Designing a minibinder for a single-stranded DNA-binding protein

The target is single-stranded DNA-binding protein from Microbacterium: MSDRITVIGNIATEPEQRRTGTGVPVTSFRLASTQRHRDQQSGEWVDGATNWYRISVFRTLGENAFASLRKGQRVLVDGRLRLREWEANGKKGTEVEIDADAIGPDLKWGTAVFHRKAAGEASASGQPADEPDWSVPGSTGSNAPEGGDGAWVAAGAAGEAGPTPF

The starting binder is: DYYLRIIREFFRENPRERRRLIRELRRRRRSGNFDDDDYYNMFYSLRANDRFEYFLRRQGLRILTRREEERLFSAFIRYMEDYERR

Structure prediction before any mutation:
């Protein structure tokens, strides 16, 4: 049984598409979720720590995410939490990974156009369709993935303050 | 080292970004809670930076393999450590 987690954050690296060793398509990117809290002294909301996540999106959901999402966009991700250790230069920490079961843009600051994908057009195209068709309810495209890219020791995170990464 | 040279060249070409990096390092050190995860955080803040991403693209590194990203992270740590030794 995997722990479940829901996070909201900004896509911090351009989504990258590849296949696992067993041929399963996967889209991956880094997500930055900056914690905000109310300063007791001033009463203002301020940015606190940034939590970094590695997001993996498999199969059809991954293909649709690759076609739909870009660096800088704010998204909601719901999925299964995994912790991995990283090690570099005698230093070590924990990387937080999420295998997404669902992902979508956060509409708090904008709008989105949904294009229903016709059956059989599952090939990976980076270009969105030019005509929306909302005649069939969307389906969840991914089951639990069996593989991930586990070859590299990924870095763990303490938060980065503020909206200005350097 | 190739990746260390990339890090050095980026900050040489972008002194404002270097000053931001050093200011952030000093802030985190003064907090008293600095640990290895701070290197990870600072690296991914750099990886998210549009100027750095553009620089990597110019170097032919727009899409990094996992191994290349690990090497770049190791080089970033060494760059930070070299600064602290001065």
């Amino acid at each position: 049984m995997s722990d479940r987690i829901t996070v909201i954050g900004n896509i911090a690296t351009e989504p990258e598409q590849r296949r696992t060793g067993t041929g399963v398509p996967v889209t991956s990117f880094r997500l930055a979720s900056t914690q905000r809290h109310r300063d007791q002294q001033s009463g203002e909301w301020v940015d606190g720590a940034t939590n970094w996540y590695r997001i993996s999106v498999f199969r059809t959901l991954g293909e649709n995410a690759f076609a739909s999402l870009r660096k800088g966009q704010r998204v909601l991700v719901d999925g299964r939490l995994r912790l991995r250790e990283w090690e570099a230069n005698g230093k070590k920490g924990t990387e937080v990974e999420i295998d997404a079961d669902a992902i979508g843009p956060d509409l708090k600051w904008g709008t989105a156009v949904f294009h229903r994908k016709a059956a059989g057009e599952a090939s990976a195209s980076g270009q969105p369709a030019d005509e929306p068709d909302w005649s069939v309810p969307g389906s969840t495209g991914s089951n639990a993935p069996e593989g991930g890219d586990g070859a590299w020791v990924a870095a763990g995170a303490a938060g980065e303050a503020g909206p200005t990464p350097f | 080292d190739y990746y260390l040279r990339i890090i050095r060249e980026f900050f040489r070409e972008n002194p404002r970004e270097r000053r931001r990096l050093i200011r952030e390092l000093r802030r985190r050190r003064r907090s008293g809670n600095f640990d290895d995860d701070d290197y990870y955080n600072m690296f991914y803040s750099l990886r998210a930076n549009d100027r750095f991403e553009y620089f990597l693209r110019r170097q032919g590194l727009r899409i990094l393999t996992r191994r290349e990203e690990e090497r770049l992270f190791s080089a970033f740590i060494r760059y930070m450590e070299d600064y602290e030794r001065r």

Every structure and binding outcome here is a computational prediction, and none comes from an experiment.

1. Can you tell me whether the mutant with Ile63Val and Ile77His is predicted to improve on the starting binder, our reference? No, it is a large step backward. In the reference, binder Ile63 rests against target Glu16, and Ile77, on helix 5, against target Ala88, Asn89 and Lys91. The mutant cannot be placed reliably on the target, so there are no new contacts to show which edit does the harm.

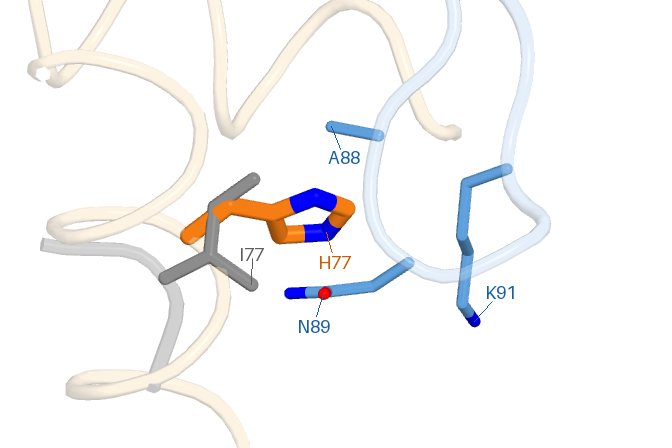
Ile77His, with the old side chain in gray, the new one in orange, and target Ala88, Asn89 and Lys91 in blue. These views use one predicted model apiece and draw its polar contacts as dashes; the text counts only contacts that most of the models share.

2. Met42Leu with Tyr44Met: good idea or bad idea for binding? Good idea: predicted affinity rises, and this mutant becomes the reference. On binder helix 3, methionine gives up tyrosine's hydrogen bond to target Arg30 but still lies against Arg30 and Trp52. The binder shifts, bringing its Ala48 onto target Trp52 and its Glu69 into a salt bridge with target Arg54. Position 42 has no lasting contact either way, so a flexible, nonpolar residue at 44 is the likelier, though unproven, explanation.

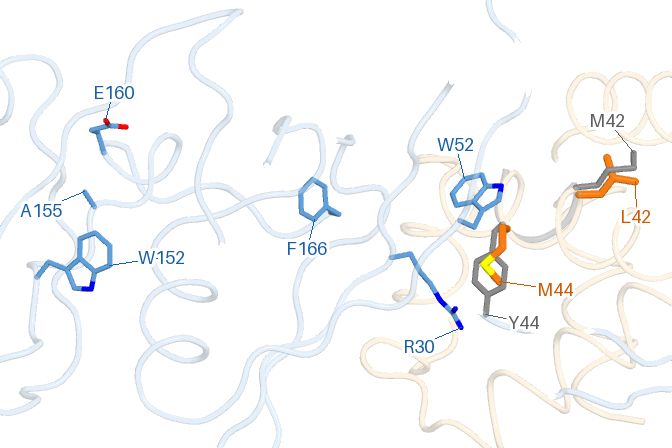
Tyr44Met and Met42Leu, with target residues including Arg30 and Trp52.

3. How would you describe the impact of Arg47Gln and Ser74Gln on predicted binding? Negligible, most likely, and neither is kept. Binder position 47 sheds a positive charge near target Arg30, which the glutamine only grazes. Binder Ser74 hydrogen-bonds to target Asn89, whereas Gln74 does so through its backbone and leans on target Ala88. These changes may be minor or may cancel.

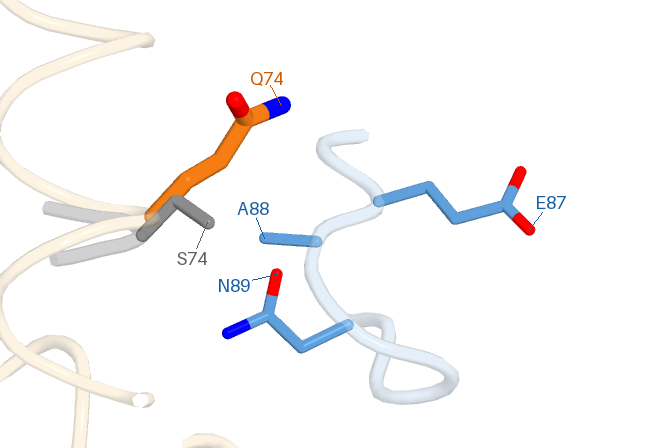
Ser74Gln beside target Glu87, Ala88 and Asn89.

4. Is predicted binding diminished in the mutant with Asp36Lys and Asp50Met? Yes, greatly, so the reference stands. Binder Asp36 sits against target Lys91 and hydrogen-bonds to the backbone of Lys92; lysine loses that bond and lies along target Lys92 and Gly93. Binder Met50 still touches target Lys71 but cannot form aspartate's salt bridge. Both edits remove negative charge beside lysines, a plausible source of the loss.

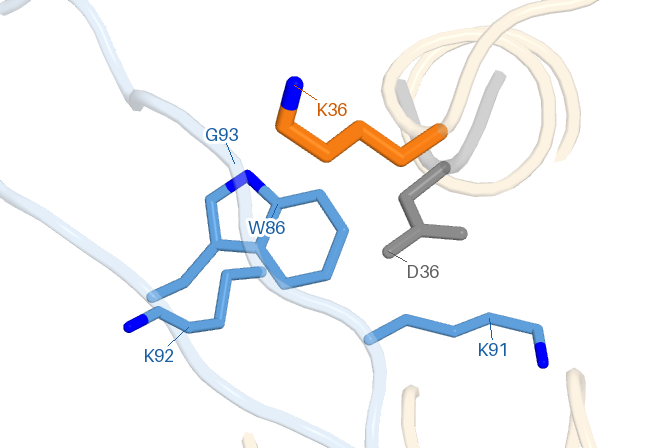
Asp36Lys with target Trp86, Lys91, Lys92 and Gly93.

5. Would you say that Asp36Asn with Arg66Phe is predicted to improve on the reference? No, it is a step backward. Binder Asn36 preserves aspartate's contacts and adds target Trp86. Binder Phe66 rests on target Arg54, giving up arginine's contact with target Arg84 and its salt bridge to Glu97. Losing that bridge may outweigh any relief from repulsion between arginines, though this pair alone cannot assign blame.

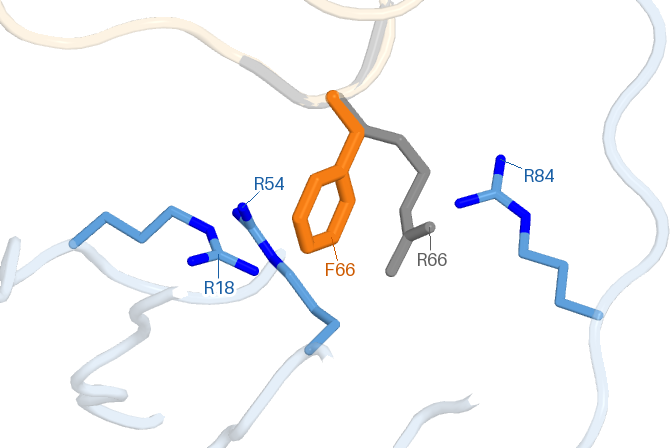
Arg66Phe with target Arg18, Arg54 and Arg84, the old binder overlaid on the new pose.

6. Now Asp37Thr with Met44Leu: good idea or bad? Bad idea; modelled binding drops. Binder position 37 only skims target Trp86, Gly93 and Thr94 with either residue. Binder Leu44 meets target Arg30 and Trp52 as methionine does, while the binder shifts and even gains contacts elsewhere. The contacts do not explain the drop, although branched leucine may fit this surface less comfortably.

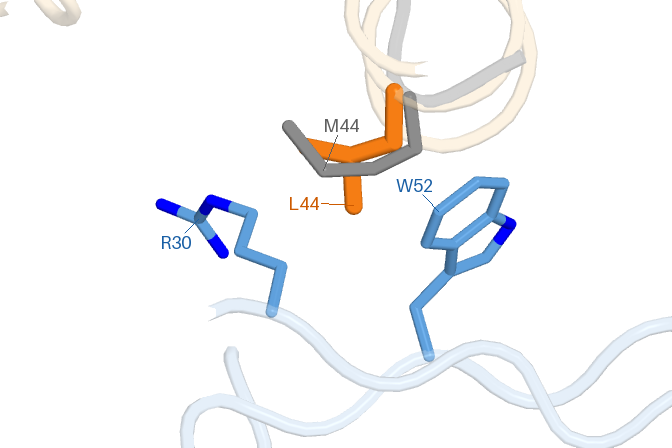
Met44Leu with target Arg30 and Trp52, the old binder overlaid on the new pose.

7. What impact would you expect from Asp36Gln and Asp50Gln? Negative, most likely, as predicted binding weakens. Binder Gln36 retains the contact with target Lys91 and the bond to the Lys92 backbone. Binder Gln50, on helix 4, hardly reaches target Lys71, with which aspartate forms a salt bridge. That missing bridge is the clearest suspect, as it also disappears with Met50, but both mutants alter position 36 too.

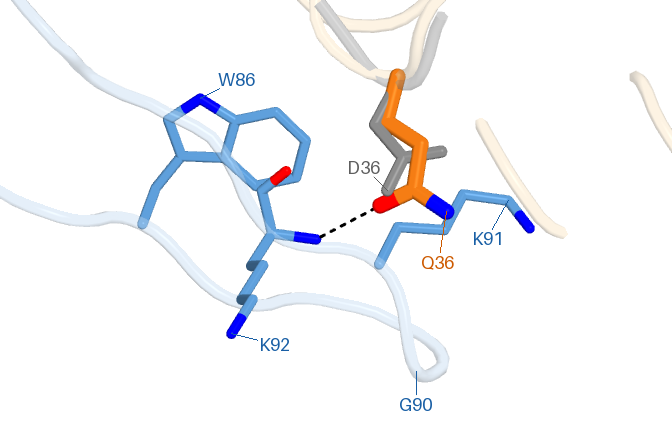
Asp36Gln with target Trp86, Gly90, Lys91 and Lys92.

8. Do Tyr40Phe and Met44Gln diminish computed binding? Yes, they do. Binder Phe40 stays against target Trp86 and Glu95 but, lacking the hydroxyl, loses tyrosine's hydrogen bond to target Arg30. Binder Gln44 keeps methionine's contacts with target Arg30 and Trp52 and adds its own bond to Arg30. Perhaps that bond is better supplied from position 40, leaving a nonpolar residue against the tryptophan.

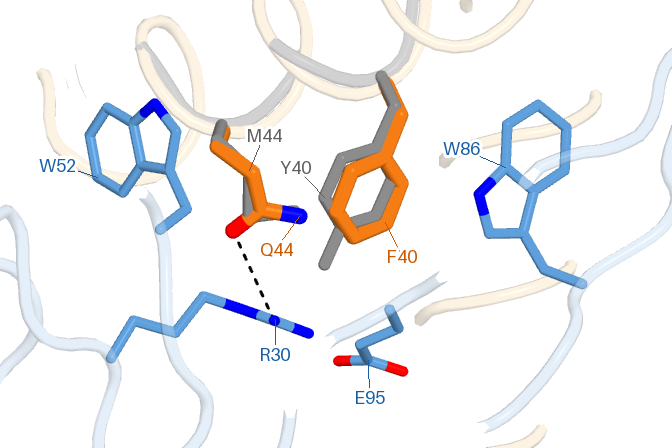
Tyr40Phe and Met44Gln with target Arg30, Trp52, Trp86 and Glu95.

9. Could you tell me whether Asp37Val with Tyr40Leu is a predicted improvement? No, it is a long step backward, and the reference is unchanged. Binder position 37 remains marginal, with valine brushing only target Trp86. Binder Leu40 still contacts target Trp86 and Glu95, but has neither the bond to Arg30 nor an aromatic ring. Tyrosine's ring may therefore matter along with its hydroxyl, although valine, a poor helix former, could contribute.

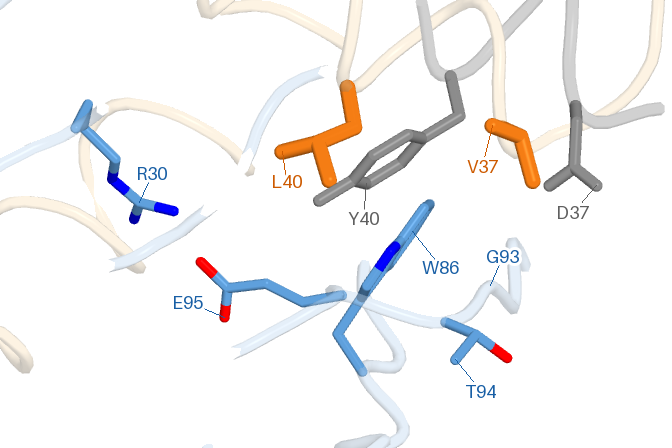
Tyr40Leu and Asp37Val with target Arg30, Trp86, Gly93, Thr94 and Glu95.

10. Asp36Leu with Tyr54Met: good idea or bad idea? Bad idea; predicted binding falls sharply. Binder position 54 makes no consistent contact before or after. Binder Leu36 spreads over target Trp86, Lys91, Lys92 and Gly93, but loses aspartate's bond to the Lys92 backbone. Binder Tyr40 also leaves target Glu95, and binder Ile77 leaves target Lys91. Extra nonpolar contact at 36 seems a poor substitute for a well-placed hydrogen bond.

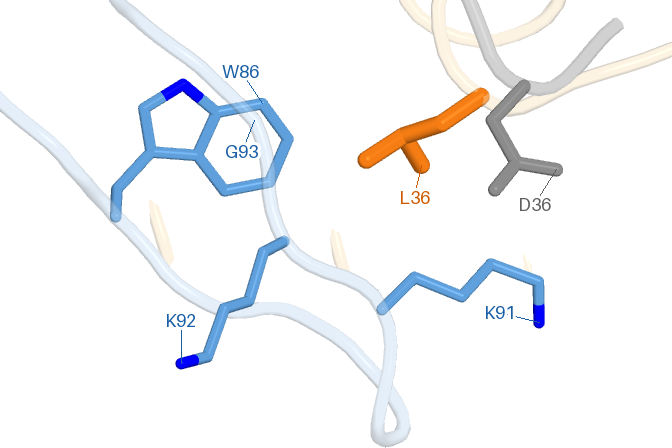
Asp36Leu with target Trp86, Lys91, Lys92 and Gly93, the old binder overlaid on the new pose.

11. How would you describe the effect of Arg57Met and Phe73Met on modelled binding? Probably negligible, so the reference stays. Binder position 57 loses only a glancing contact with target Glu14. On binder helix 5, Met73 covers target Trp86 and Ala88 just as phenylalanine does, suggesting that this spot accepts a sizeable nonpolar side chain with or without a ring.

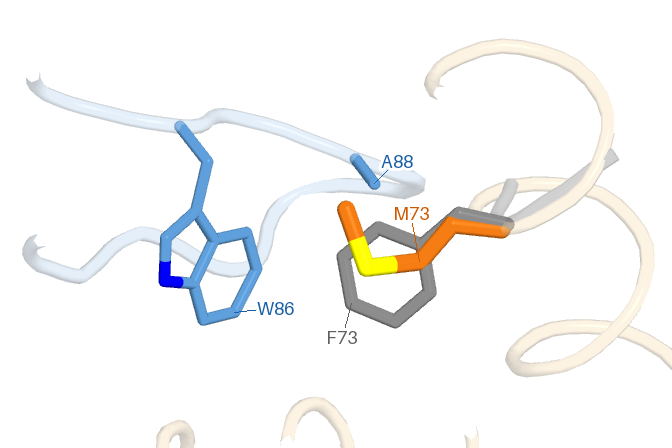
Phe73Met with target Trp86 and Ala88.

12. Is predicted binding diminished by Glu53Ala and Tyr54Arg? No, it is about the same, and the edits are set aside. Binder Glu53 hydrogen-bonds to the backbone of target Glu14 and forms a salt bridge with Lys71; alanine does neither. Binder position 54 still has no stable partner. The lost bonds seem dispensable, perhaps because binder Asp50 also pairs with target Lys71.

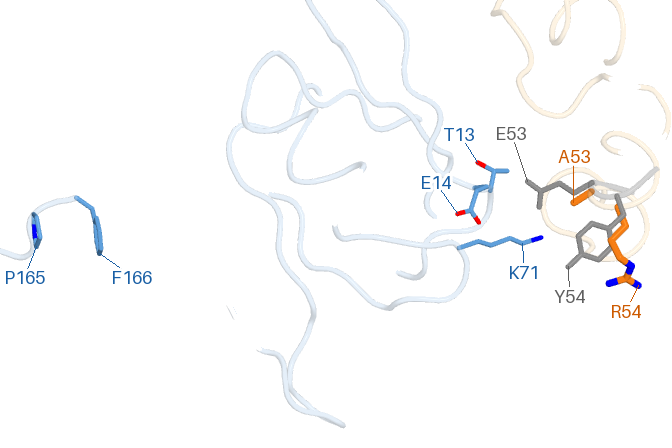
Glu53Ala and Tyr54Arg, with target residues including Thr13, Glu14 and Lys71.

13. Would you say the mutant with Asp37Gln and Glu70Leu is predicted to improve on the reference? Yes, it is an improvement, and both edits are carried forward. Where binder Asp37 only skims the surface, the longer glutamine hydrogen-bonds to the backbone of target Thr94. Binder position 70 trades a faint contact with target Arg84 for faint ones with Trp86 and Glu87. Binder Arg66 gains a bond to the backbone of target Glu85 and is no longer close to target Arg54, which also loses its bridge to binder Glu69. The new bonds to the target's strands plausibly explain the gain, but neither edit can be credited alone.

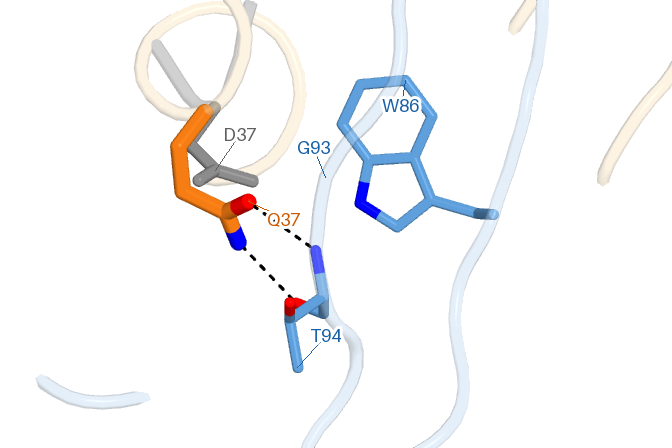
Asp37Gln with target Trp86, Gly93 and Thr94.

14. Asp36Asn with Arg62Gly: good idea or bad? Neither, really. Predicted binding holds steady, and the reference remains. Binder Asn36 again preserves the bond to the target Lys92 backbone and adds contact with Trp86. In a binder loop, Gly62 gives up arginine's packing and salt bridge with target Glu16, while binder Ser74 gains contacts with target Ala88 and Asn89. Unless these effects offset one another, asparagine is tolerated, which points to Arg66Phe as the liability in mutant 5.

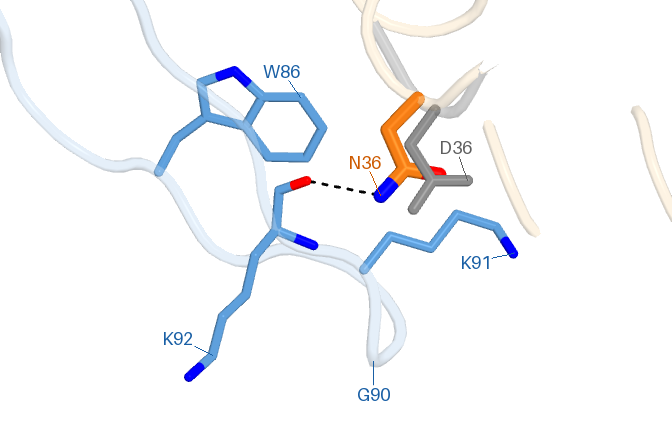
Asp36Asn with target Trp86, Gly90, Lys91 and Lys92.

15. What is the impact of Arg20Ala and Glu53Ala on computed binding? Negligible, most likely, and neither is adopted. Binder position 20, on helix 2, has no persistent target contact in either form. Binder Ala53 again forfeits the bonds to target Glu14 and Lys71, strengthening the inference that they add little.

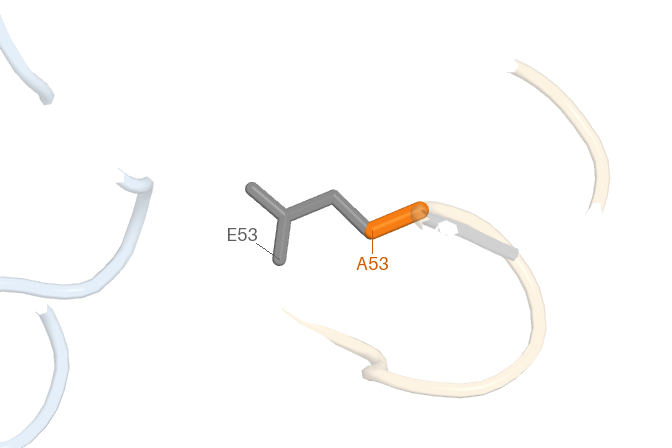
Glu53Ala, the old binder overlaid on the new pose, with no target residue near enough to draw.

The best design is mutant 13, which carries Asp37Gln, Met42Leu, Tyr44Met and Glu70Leu. Its interface is confidently modelled, and it is predicted to bind far better than the start.

Its sequence is: DYYLRIIREFFRENPRERRRLIRELRRRRRSGNFDDQDYYNLFMSLRANDRFEYFLRRQGLRILTRREELRLFSAFIRYMEDYERR

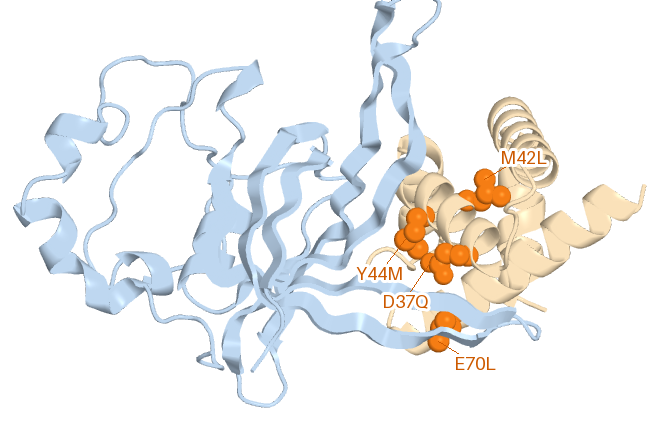
The final complex, with the target in pale blue, the binder in pale orange, and side chains that differ from the start as orange spheres.

So what does this target want from a binder? On binder helix 3, the predictions favor a short hydrogen-bonding residue at 36, aspartate or probably asparagine, for the target Lys92 backbone, and glutamine at 37 to reach the target Thr94 backbone. They favor tyrosine at 40, against target Trp86 and bonded to Arg30, and flexible, nonpolar methionine at 44, over target Arg30 and Trp52. Further along the binder, they favor aspartate at 50 for target Lys71, arginine at 66 for polar bonds to the target's strands, and phenylalanine or methionine at 73 against target Trp86 and Ala88.

The predictions argue against lysine or leucine at binder position 36, phenylalanine or leucine at 40, leucine or glutamine at 44, a neutral residue at 50, and Ile63Val combined with Ile77His. Binder positions 20, 47, 53, 57, 62 and 74 appear more forgiving. Because the edits come in pairs, each preference for a single position remains an inference.